# Side-chain changes in an antibody Fv against a Phenylobacterium DUF6968 protein

The target, a DUF6968 domain-containing protein from Phenylobacterium: MTIIAEQTLDLSFTSDKLAARLFAPEQKDEETWVCRFEIGAPINESLDAQGVSSLQALALALKSLSAALYSSELYRNGQLGAFGEFNGYLGIPAPGIFKDIAPFTF

The starting Fv: VH: QITLKESGPTLVKPTQTLTLTCTFSGFSLTSVAIAVSWIRQPPGKALEWLALIYSNGLTFNNPSLKSRLTVTKDTSKNQVVLTMTNMDPVDTATYYCARMTLLSHFDYWGQGTLVTVSS VL: DIQMTQSPSSLSTSVGDRVTITCRASQGIGTSVAWYQQKPGKAPKLLIYEAVVRASGVASRFSGSGSGTDFTFTISSLQPEDVATYFCQQTDLAPGTFGQGTKLEIK

Co-folded model of the target and the binder:
């Protein structure tokens, strides 16, 4: 599996970074594409998103990755940041369900 | 293999507080990838989303019912609890718990429990 | 709240017919729509999510389409076991609102 995008995120309690990664979409069958995302320690999550095209699978993987970051305990506690800031933005917009707690939604 | 089951009283008097427990197996509420939600359906009517809880304890209550609803979890027991205050006959419905994905749809549902509110 | 207007409210067709059910969202929601089947006395079952993605184990005769505000759910060839109520859900904003449902019967 090939990484096609990565964002390193800041943790308030260590100089270590948390990596969020998207992998190249792969065709599963004639009508289904799969796109994997991974989130490193300490969150440690890995999931496949599905779509009817490689682009849709990628878009849904990104949306799911975003939901996982914005729903994490680290985020709730103010311990997850991006670009050296802990201001609630993680470098990607949040799903709409988080509009009351995230500064940008999509 | 993934199951959810609602338990609690089936008859409640007006003004009383309803407490329902969702007990689930085949997954644990320790992953950020999932949440548990409560949905109700009055007889012959549309489904209504009530509340949800994530593994980190973050909750969302439907604004139309906001102060009446409380959702808590007991991760060690694989349970989520809904409390709904000041019950009224219009709250008579089948109450479901369901697993919510990161894309906000519900991939597994409990069988539901009918709660009747009457004197 | 985003409102979902579903139509028709009921329909009756023959086995083998193509069935089409629509939902309209009160605002643009991309592809954030799920479709469910509910048989009498049973919990809903997820069929389609993100407007077009078939859930695992769901028969290929079920499909969805649309984006923005207009969404369509299709059964390509109606089977006897498809008698149920079908409804959509917007999955874009909390609270995730549901359509009123379409009761499907066989003549």
């Amino acid at each position: 599996m090939t990484i096609i995008a990565e964002q390193t995120l800041d943790l308030s309690f260590t100089s270590d970074k948390l990596a969020a990664r998207l992998f190249a979409p792969e065709q599963k069958d004639e009508e289904t594409w799969v796109c994997r995302f991974e989130i490193g320690a300490p969150i440690n999550e890995s999931l496949d998103a599905q779509g009817v095209s490689s682009l849709q699978a990628l878009a849904l993987a990104l949306k799911s990755l975003s939901a996982a970051l914005y729903s994490s305990e680290l985020y709730r506690n103010g311990q997850l940041g991006a670009f050296g800031e802990f201001n609630g933005y993680l470098g990607i917009p949040a799903p709409g369900i988080f509009k009351d707690i995230a500064p940008f939604t999509f | 293999q993934i199951t959810l089951k609602e338990s609690g009283p089936t008859l409640v008097k007006p003004t009383q507080t309803l407490t329902l427990t969702c007990t689930f197996s085949g997954f644990s509420l320790t992953s950020v990838a999932i949440a548990v939600s409560w949905i109700r359906q009055p007889p012959g009517k549309a489904l209504e989303w009530l509340a949800l809880i994530y593994s980190n304890g973050l909750t969302f209550n439907n604004p139309s019912l906001k102060s009446r609803l409380t959702v808590t979890k007991d991760t060690s027991k694989n349970q989520v609890v809904l409390t709904m205050t000041n019950m009224d006959p219009v709250d008579t419905a089948t109450y479901y718990c369901a697993r919510m994905t990161l894309l906000s749809h519900f991939d597994y549902w409990g069988q539901g429990t009918l709660v009747t509110v009457s004197s | 709240d985003i409102q979902m207007t579903q139509s028709p409210s009921s329909l009756s067709t023959s086995v083998g017919d193509r069935v089409t059910i629509t939902c309209r969202a009160s605002q643009g929601i991309g592809t954030s729509v799920a479709w469910y089947q509910q048989k009498p006395g049973k919990a809903p079952k997820l069929l389609i999510y993100e407007a077009v993605v078939r859930a695992s184990g769901v028969a290929s005769r079920f499909s969805g389409s649309g984006s923005g505000t207009d969404f369509t759910f299709t059964i390509s060839s109606l089977q006897p076991e498809d008698v149920a109520t079908y409804f959509c859900q917007q999955t874009d904003l909390a609270p995730g609102t549901f359509g009123q449902g379409t009761k499907l019967e066989i003549k």

All structures and binding effects described here were predicted by computation, and none was measured at the bench. Numbering runs sequentially along each chain and follows no antibody scheme. Binder residues are labelled heavy or light, and all others belong to the target.

The site centred on a helical stretch of the target from Leu60 to Ser71. On one side lay strands carrying Phe37, Glu45 and Leu47, and on the other a loop carrying Ile97, Phe98 and Ile101. In the starting model, CDR-H3 sat on the helix, CDR-H1 reached the strands, and CDR-H2 and CDR-L3 met the loop. CDR-L1 and CDR-L2 approached target Lys63.

## The heavy-chain loops and the flanking CDR-L2

Step 1 put heavy p.Asn56Pro/light p.Tyr49Arg on the binder, and predicted affinity fell sharply relative to the start. Heavy Asn56 in CDR-H2 had hydrogen-bonded to the backbone of target Ser71 and Ser72, while its own backbone bonded to Arg76. Light Tyr49, in the framework, had only grazed target Gln50.

The variant gave no reliable model of the complex. Proline lacks a polar side chain and restricts the backbone, which could have upset those bonds, but the arginine may have contributed too. Neither change was kept.

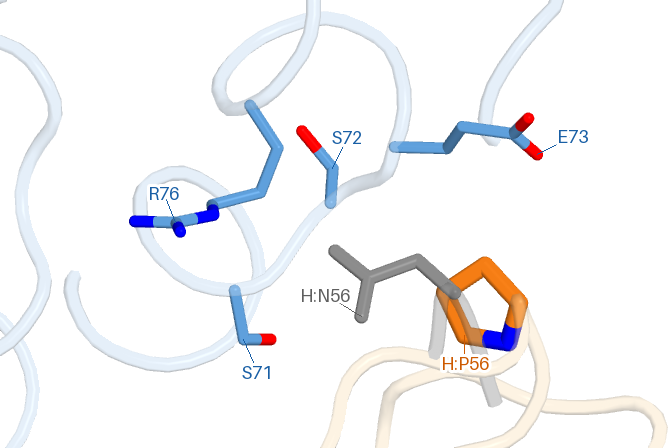
Heavy p.Asn56Pro beside target Ser71, Ser72, Glu73 and Arg76, with the old side chain in gray, the new one in orange and target residues in blue. Each close-up shows one of several predicted models, with close polar atoms joined by dashes; the discussion ignores those that don't recur across predictions.

In step 2, heavy p.Leu102Trp within CDR-H3 was predicted to disfavor binding and was dropped. The leucine had rested on target Ser64, Ala67 and Ala68, a patch of small helix side chains. Tryptophan left Ala67 and reached across to Phe37, Glu45 and Leu47. Meanwhile, heavy Ser31 lost its hydrogen bond to target Glu45, and heavy Leu58 came off target Phe98. Making room for the large ring probably disturbed the neighbouring loops.

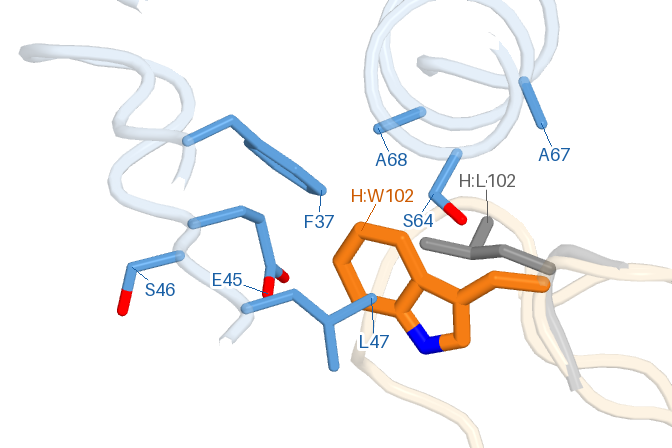
Heavy p.Leu102Trp among target Phe37, Glu45, Leu47, Ser64, Ala67 and Ala68.

When heavy p.Val32Arg/light p.Arg54Tyr was applied in step 3, computed binding went down, so the start remained the best design so far. Heavy Val32 in CDR-H1 had lain against target Glu45, Ala68 and Ser72, with a backbone hydrogen bond to Glu45. Arginine replaced this with a salt bridge to Glu45, and heavy Ser31 lost its bond to that residue. Light Tyr54 gave up the original arginine's salt bridge to target Glu31 and found no stable partner. The new ion pair apparently did not repay these losses, although the two changes were not tested separately.

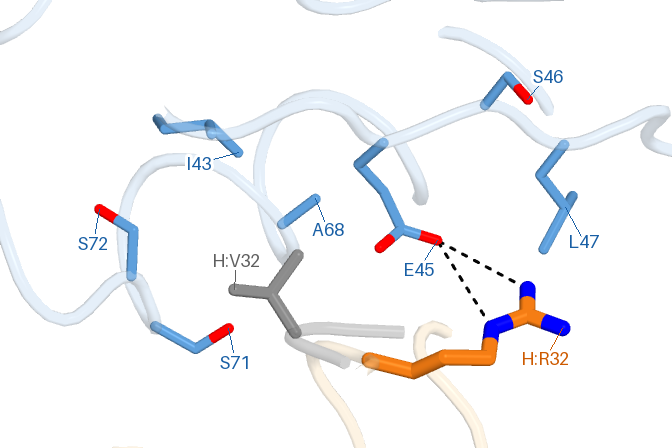
Heavy p.Val32Arg near target Ile43, Glu45, Leu47, Ala68 and Ser72.

Step 4, heavy p.Ala33Leu, seemed to help predicted binding and gave the new best design so far. Alanine in this CDR-H1 position had touched target Leu47, whereas leucine settled against Phe37 and Glu45. Heavy Leu58 also gained contact with target Ile101, while heavy Val32 lost its backbone bond to target Glu45. The longer aliphatic side chain plausibly covered the aromatic ring of Phe37, which a methyl group had not reached.

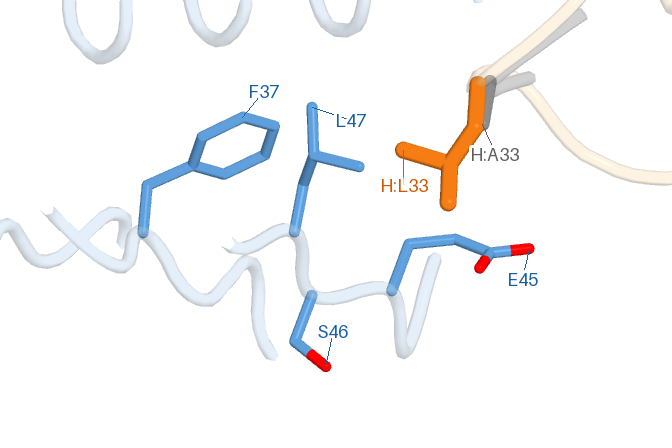
Heavy p.Ala33Leu with target Phe37, Glu45, Ser46 and Leu47.

Introducing heavy p.Tyr54Phe in step 5 brought a steep decline in predicted binding, and the tyrosine stayed. It had lain against target Ser71 and Phe98 from CDR-H2, but the phenylalanine variant could not be placed on the target with confidence. Only a hydroxyl was removed, and no hydrogen bond to the target had been seen for it, so the contacts did not explain the size of the drop.

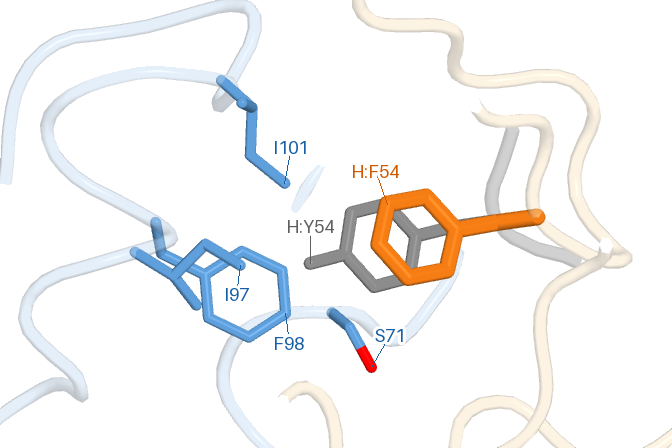
Heavy p.Tyr54Phe beside target Ser71, Ile97, Phe98 and Ile101.

Step 6 tested heavy p.Leu102Asp, and modelled affinity fell far below that of the best design so far. Aspartate hydrogen-bonded to target Ser64 but gave up leucine's contacts with Ala67 and Ala68. CDR-H1 gained contacts, including backbone bonds from heavy Val32 to target Glu45 and Ser71, while heavy Tyr54 left target Ser71 and heavy Asn56 lost its bond to target Ser72. Burying a charge beside alanines likely cost more than the new bonds returned. The change was discarded.

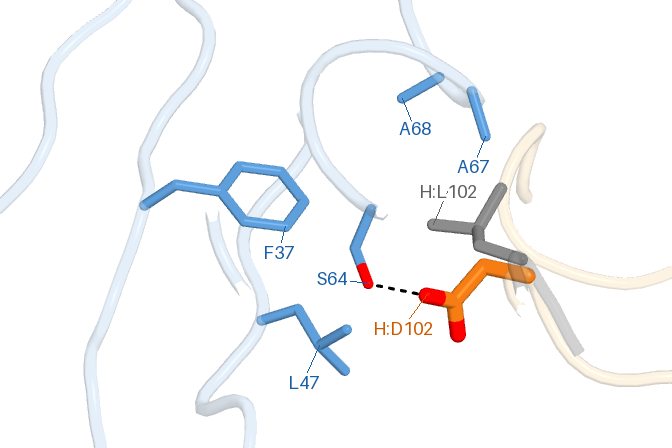
Heavy p.Leu102Asp with target Phe37, Leu47, Ser64, Ala67 and Ala68.

In step 7, light p.Glu50Trp within CDR-L2 strongly disfavored predicted binding and was also discarded. The glutamate had leaned on target Leu60 and formed a salt bridge with Lys63. No trustworthy bound arrangement emerged with tryptophan, so the cause could have been the lost charge, the added bulk or both.

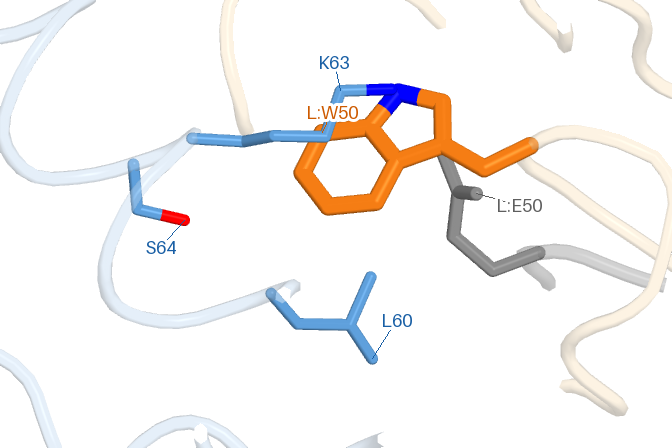
Light p.Glu50Trp next to target Leu60, Lys63 and Ser64.

With heavy p.Val32Tyr applied in step 8, expected binding went down, and valine was retained. Tyrosine kept valine's contacts with target Ile43, Glu45 and Ser72, added Glu73 and restored the backbone bond to Glu45. However, it lost Ala68, and heavy Leu58 came away from target Arg76. Arginine had also lost Ala68 here, which suggested that long side chains fitted poorly against this part of the helix.

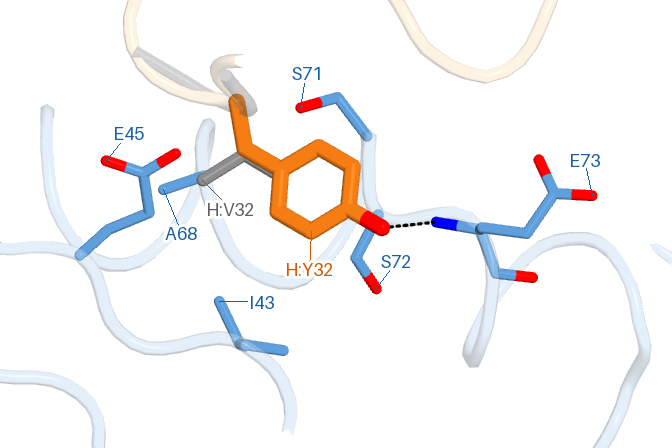
Heavy p.Val32Tyr among target Ile43, Glu45, Ala68, Ser72 and Glu73.

## Around the target's Ile97 loop and central helix

Step 9, light p.Gly96Leu in CDR-L3, appeared to help computed binding and was carried forward alongside heavy Leu33. Neither glycine nor leucine made lasting contact with the target. Elsewhere, heavy Phe60 came to rest on target Ile97 and Phe98, while light Ala94 slipped from target Ile97 and heavy Leu58 from target Arg76. The effect was presumably indirect, perhaps through a stiffer loop or altered packing between the heavy and light chains.

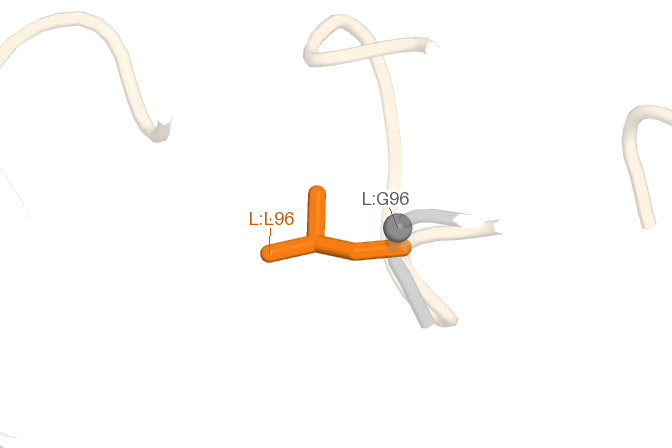
Light p.Gly96Leu, with no target residue close enough to be drawn.

Introducing heavy p.Leu102His in step 10 produced a large decline in modelled binding, so leucine stayed. Histidine touched target Leu47 and hydrogen-bonded to Ser64, and heavy Val32 gained a backbone bond to target Ser71. Like aspartate, though, histidine abandoned both Ala67 and Ala68. Tryptophan had kept Ala68 and suffered less, consistent with a need for nonpolar cover over these alanines.

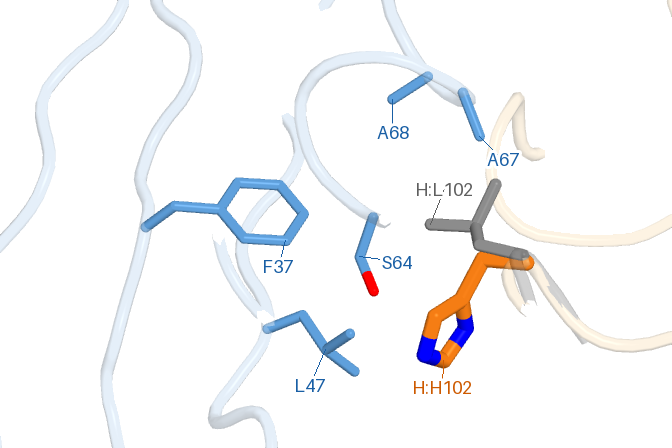
Heavy p.Leu102His with target Phe37, Leu47, Ser64, Ala67 and Ala68.

Step 11 placed heavy p.Asn56Ser/light p.Ala94Val on the binder, and predicted affinity rose above that of the best design so far. Both changes were kept. Serine preserved the bonds to target Ser71 and Arg76 and the packing against Ser72 and Glu73, though it lost the bond to the Ser72 backbone. Valine sat against target Ile97, which alanine had by then only brushed.

In addition, heavy Leu58 reached target Ser71, and light Asp92 formed a backbone-to-backbone hydrogen bond with target Ile97. A closer fit at that loop was a plausible reason for the gain, but neither change could be credited alone.

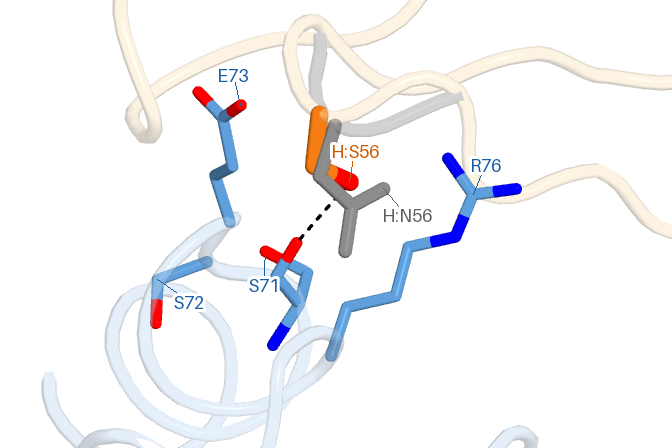
Heavy p.Asn56Ser beside target Ser71, Ser72, Glu73 and Arg76.

## The rim of the site and the surroundings of CDR-L3

In step 12, heavy p.Val32Ser/heavy p.Gly57Asp had a roughly neutral influence on predicted binding and was not adopted. Serine kept contact with target Glu45 and bonded to it through the backbone, but lost valine's packing against Ile43, Ala68 and Ser72. In CDR-H2, glycine's backbone bond to target Arg76 gave way to a glancing contact from aspartate, with no salt bridge. Those lost contacts seemed dispensable, at least in this combination.

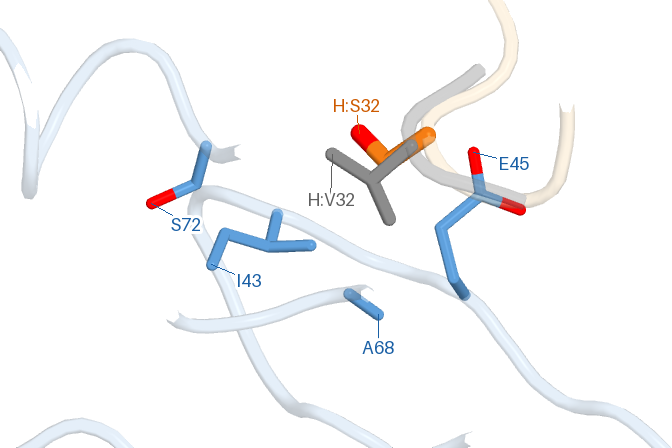
Heavy p.Val32Ser with target Ile43, Glu45, Ala68 and Ser72.

When heavy p.Gly57Asp/light p.Leu93Asp was applied in step 13, computed binding stayed about flat, and the pair was left out. Heavy Asp57 again only skimmed target Arg76. Light Asp93 exchanged leucine's contact with target Gly96 for packing and a salt bridge with Lys99. Ion pairs often yield little because both partners must shed water, although opposing effects of the two changes were also possible.

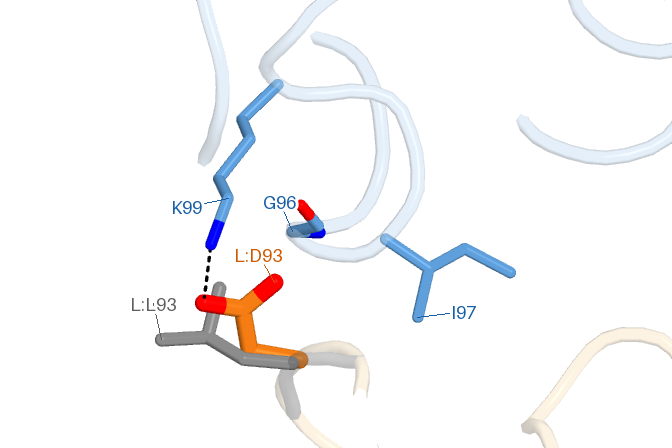
Light p.Leu93Asp near target Gly96, Ile97 and Lys99.

Step 14, heavy p.Met100Tyr in CDR-H3, seemed to hurt predicted binding and was rejected. Both methionine and tyrosine made only marginal contact with target Ile97, but light Asp92 lost its backbone bond to that residue. The rigid ring may have nudged CDR-L3 where the flexible methionine had fitted.

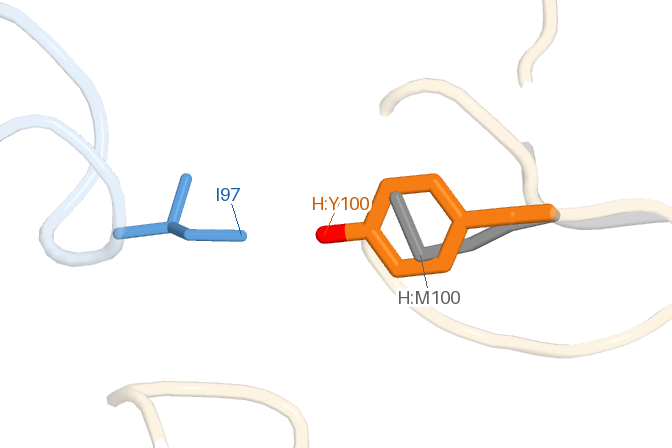
Heavy p.Met100Tyr beside target Ile97.

Introducing light p.Tyr49Ala/light p.Asp92Glu in step 15 gave no real shift in expected binding, and neither change was kept. Alanine removed only tyrosine's faint touch on target Gln50. Light Glu92 retained the backbone bond to target Ile97 and formed a salt bridge with Lys63, while light Glu50 lost its own bridge to that lysine. The lysine had in effect swapped acidic partners, which could explain the even result.

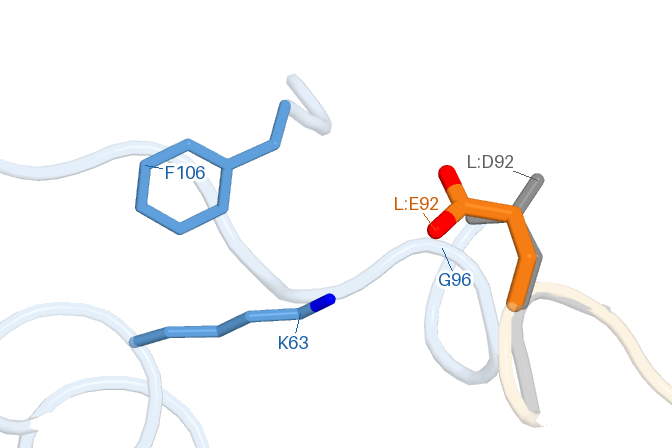
Light p.Asp92Glu with target Lys63, Gly96 and Phe106.

Step 16 tested heavy p.Val32Ser/heavy p.Phe60Leu, and predicted affinity roughly matched the best design so far, which stayed in place. Serine again traded valine's broader packing for a backbone bond to target Glu45. Heavy Leu60 held on to target Ile97 but lost phenylalanine's contact with Phe98, suggesting that a smaller hydrophobic residue could serve in this pairing.

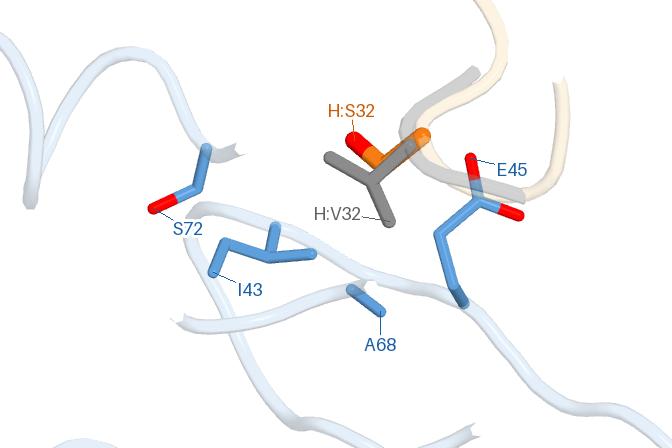
Heavy p.Val32Ser among target Ile43, Glu45, Ala68 and Ser72.

## The whole interface

The best design overall came from step 11 and carried heavy p.Ala33Leu/heavy p.Asn56Ser/light p.Ala94Val/light p.Gly96Leu. It was predicted to bind far better than the start, and its interface was modelled with confidence.

Its sequence: VH: QITLKESGPTLVKPTQTLTLTCTFSGFSLTSVLIAVSWIRQPPGKALEWLALIYSSGLTFNNPSLKSRLTVTKDTSKNQVVLTMTNMDPVDTATYYCARMTLLSHFDYWGQGTLVTVSS VL: DIQMTQSPSSLSTSVGDRVTITCRASQGIGTSVAWYQQKPGKAPKLLIYEAVVRASGVASRFSGSGSGTDFTFTISSLQPEDVATYFCQQTDLVPLTFGQGTKLEIK

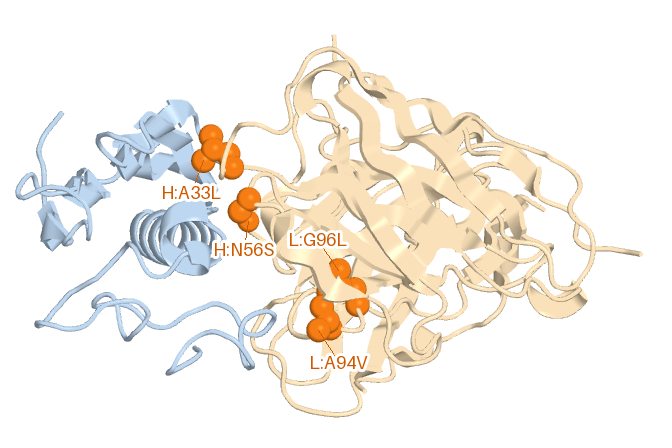
The final complex, with the target in pale blue, the binder in pale orange and the side chains that differ from the start as orange spheres.

On the target helix, the predictions favored a medium-sized aliphatic side chain, heavy Leu102, over Ala67 and Ala68. They also favored an acidic partner for target Lys63, supplied by light Glu50. Toward the strands, heavy Leu33 was preferred to alanine and reached target Phe37. Heavy position 32 did best with a small residue, either valine or, in paired changes, serine.

Near target Ser71 and Phe98, the predictions favored tyrosine at heavy position 54 and a small polar residue at heavy position 56 that could bond to the target backbone. Around target Ile97, the best design combined hydrophobic contact from heavy Phe60 and light Val94 with a backbone bond from light Asp92, while light Leu96 apparently helped from outside the contact surface.

The predictions argued against polar or oversized residues at heavy position 102, tyrosine at heavy positions 32 and 100, phenylalanine at heavy position 54 and tryptophan at light position 50. Heavy Pro56 with light Arg49, and heavy Arg32 with light Tyr54, were disfavored as pairs. A new hydrogen bond or salt bridge brought no predicted gain when it came at the cost of nonpolar packing on the target helix.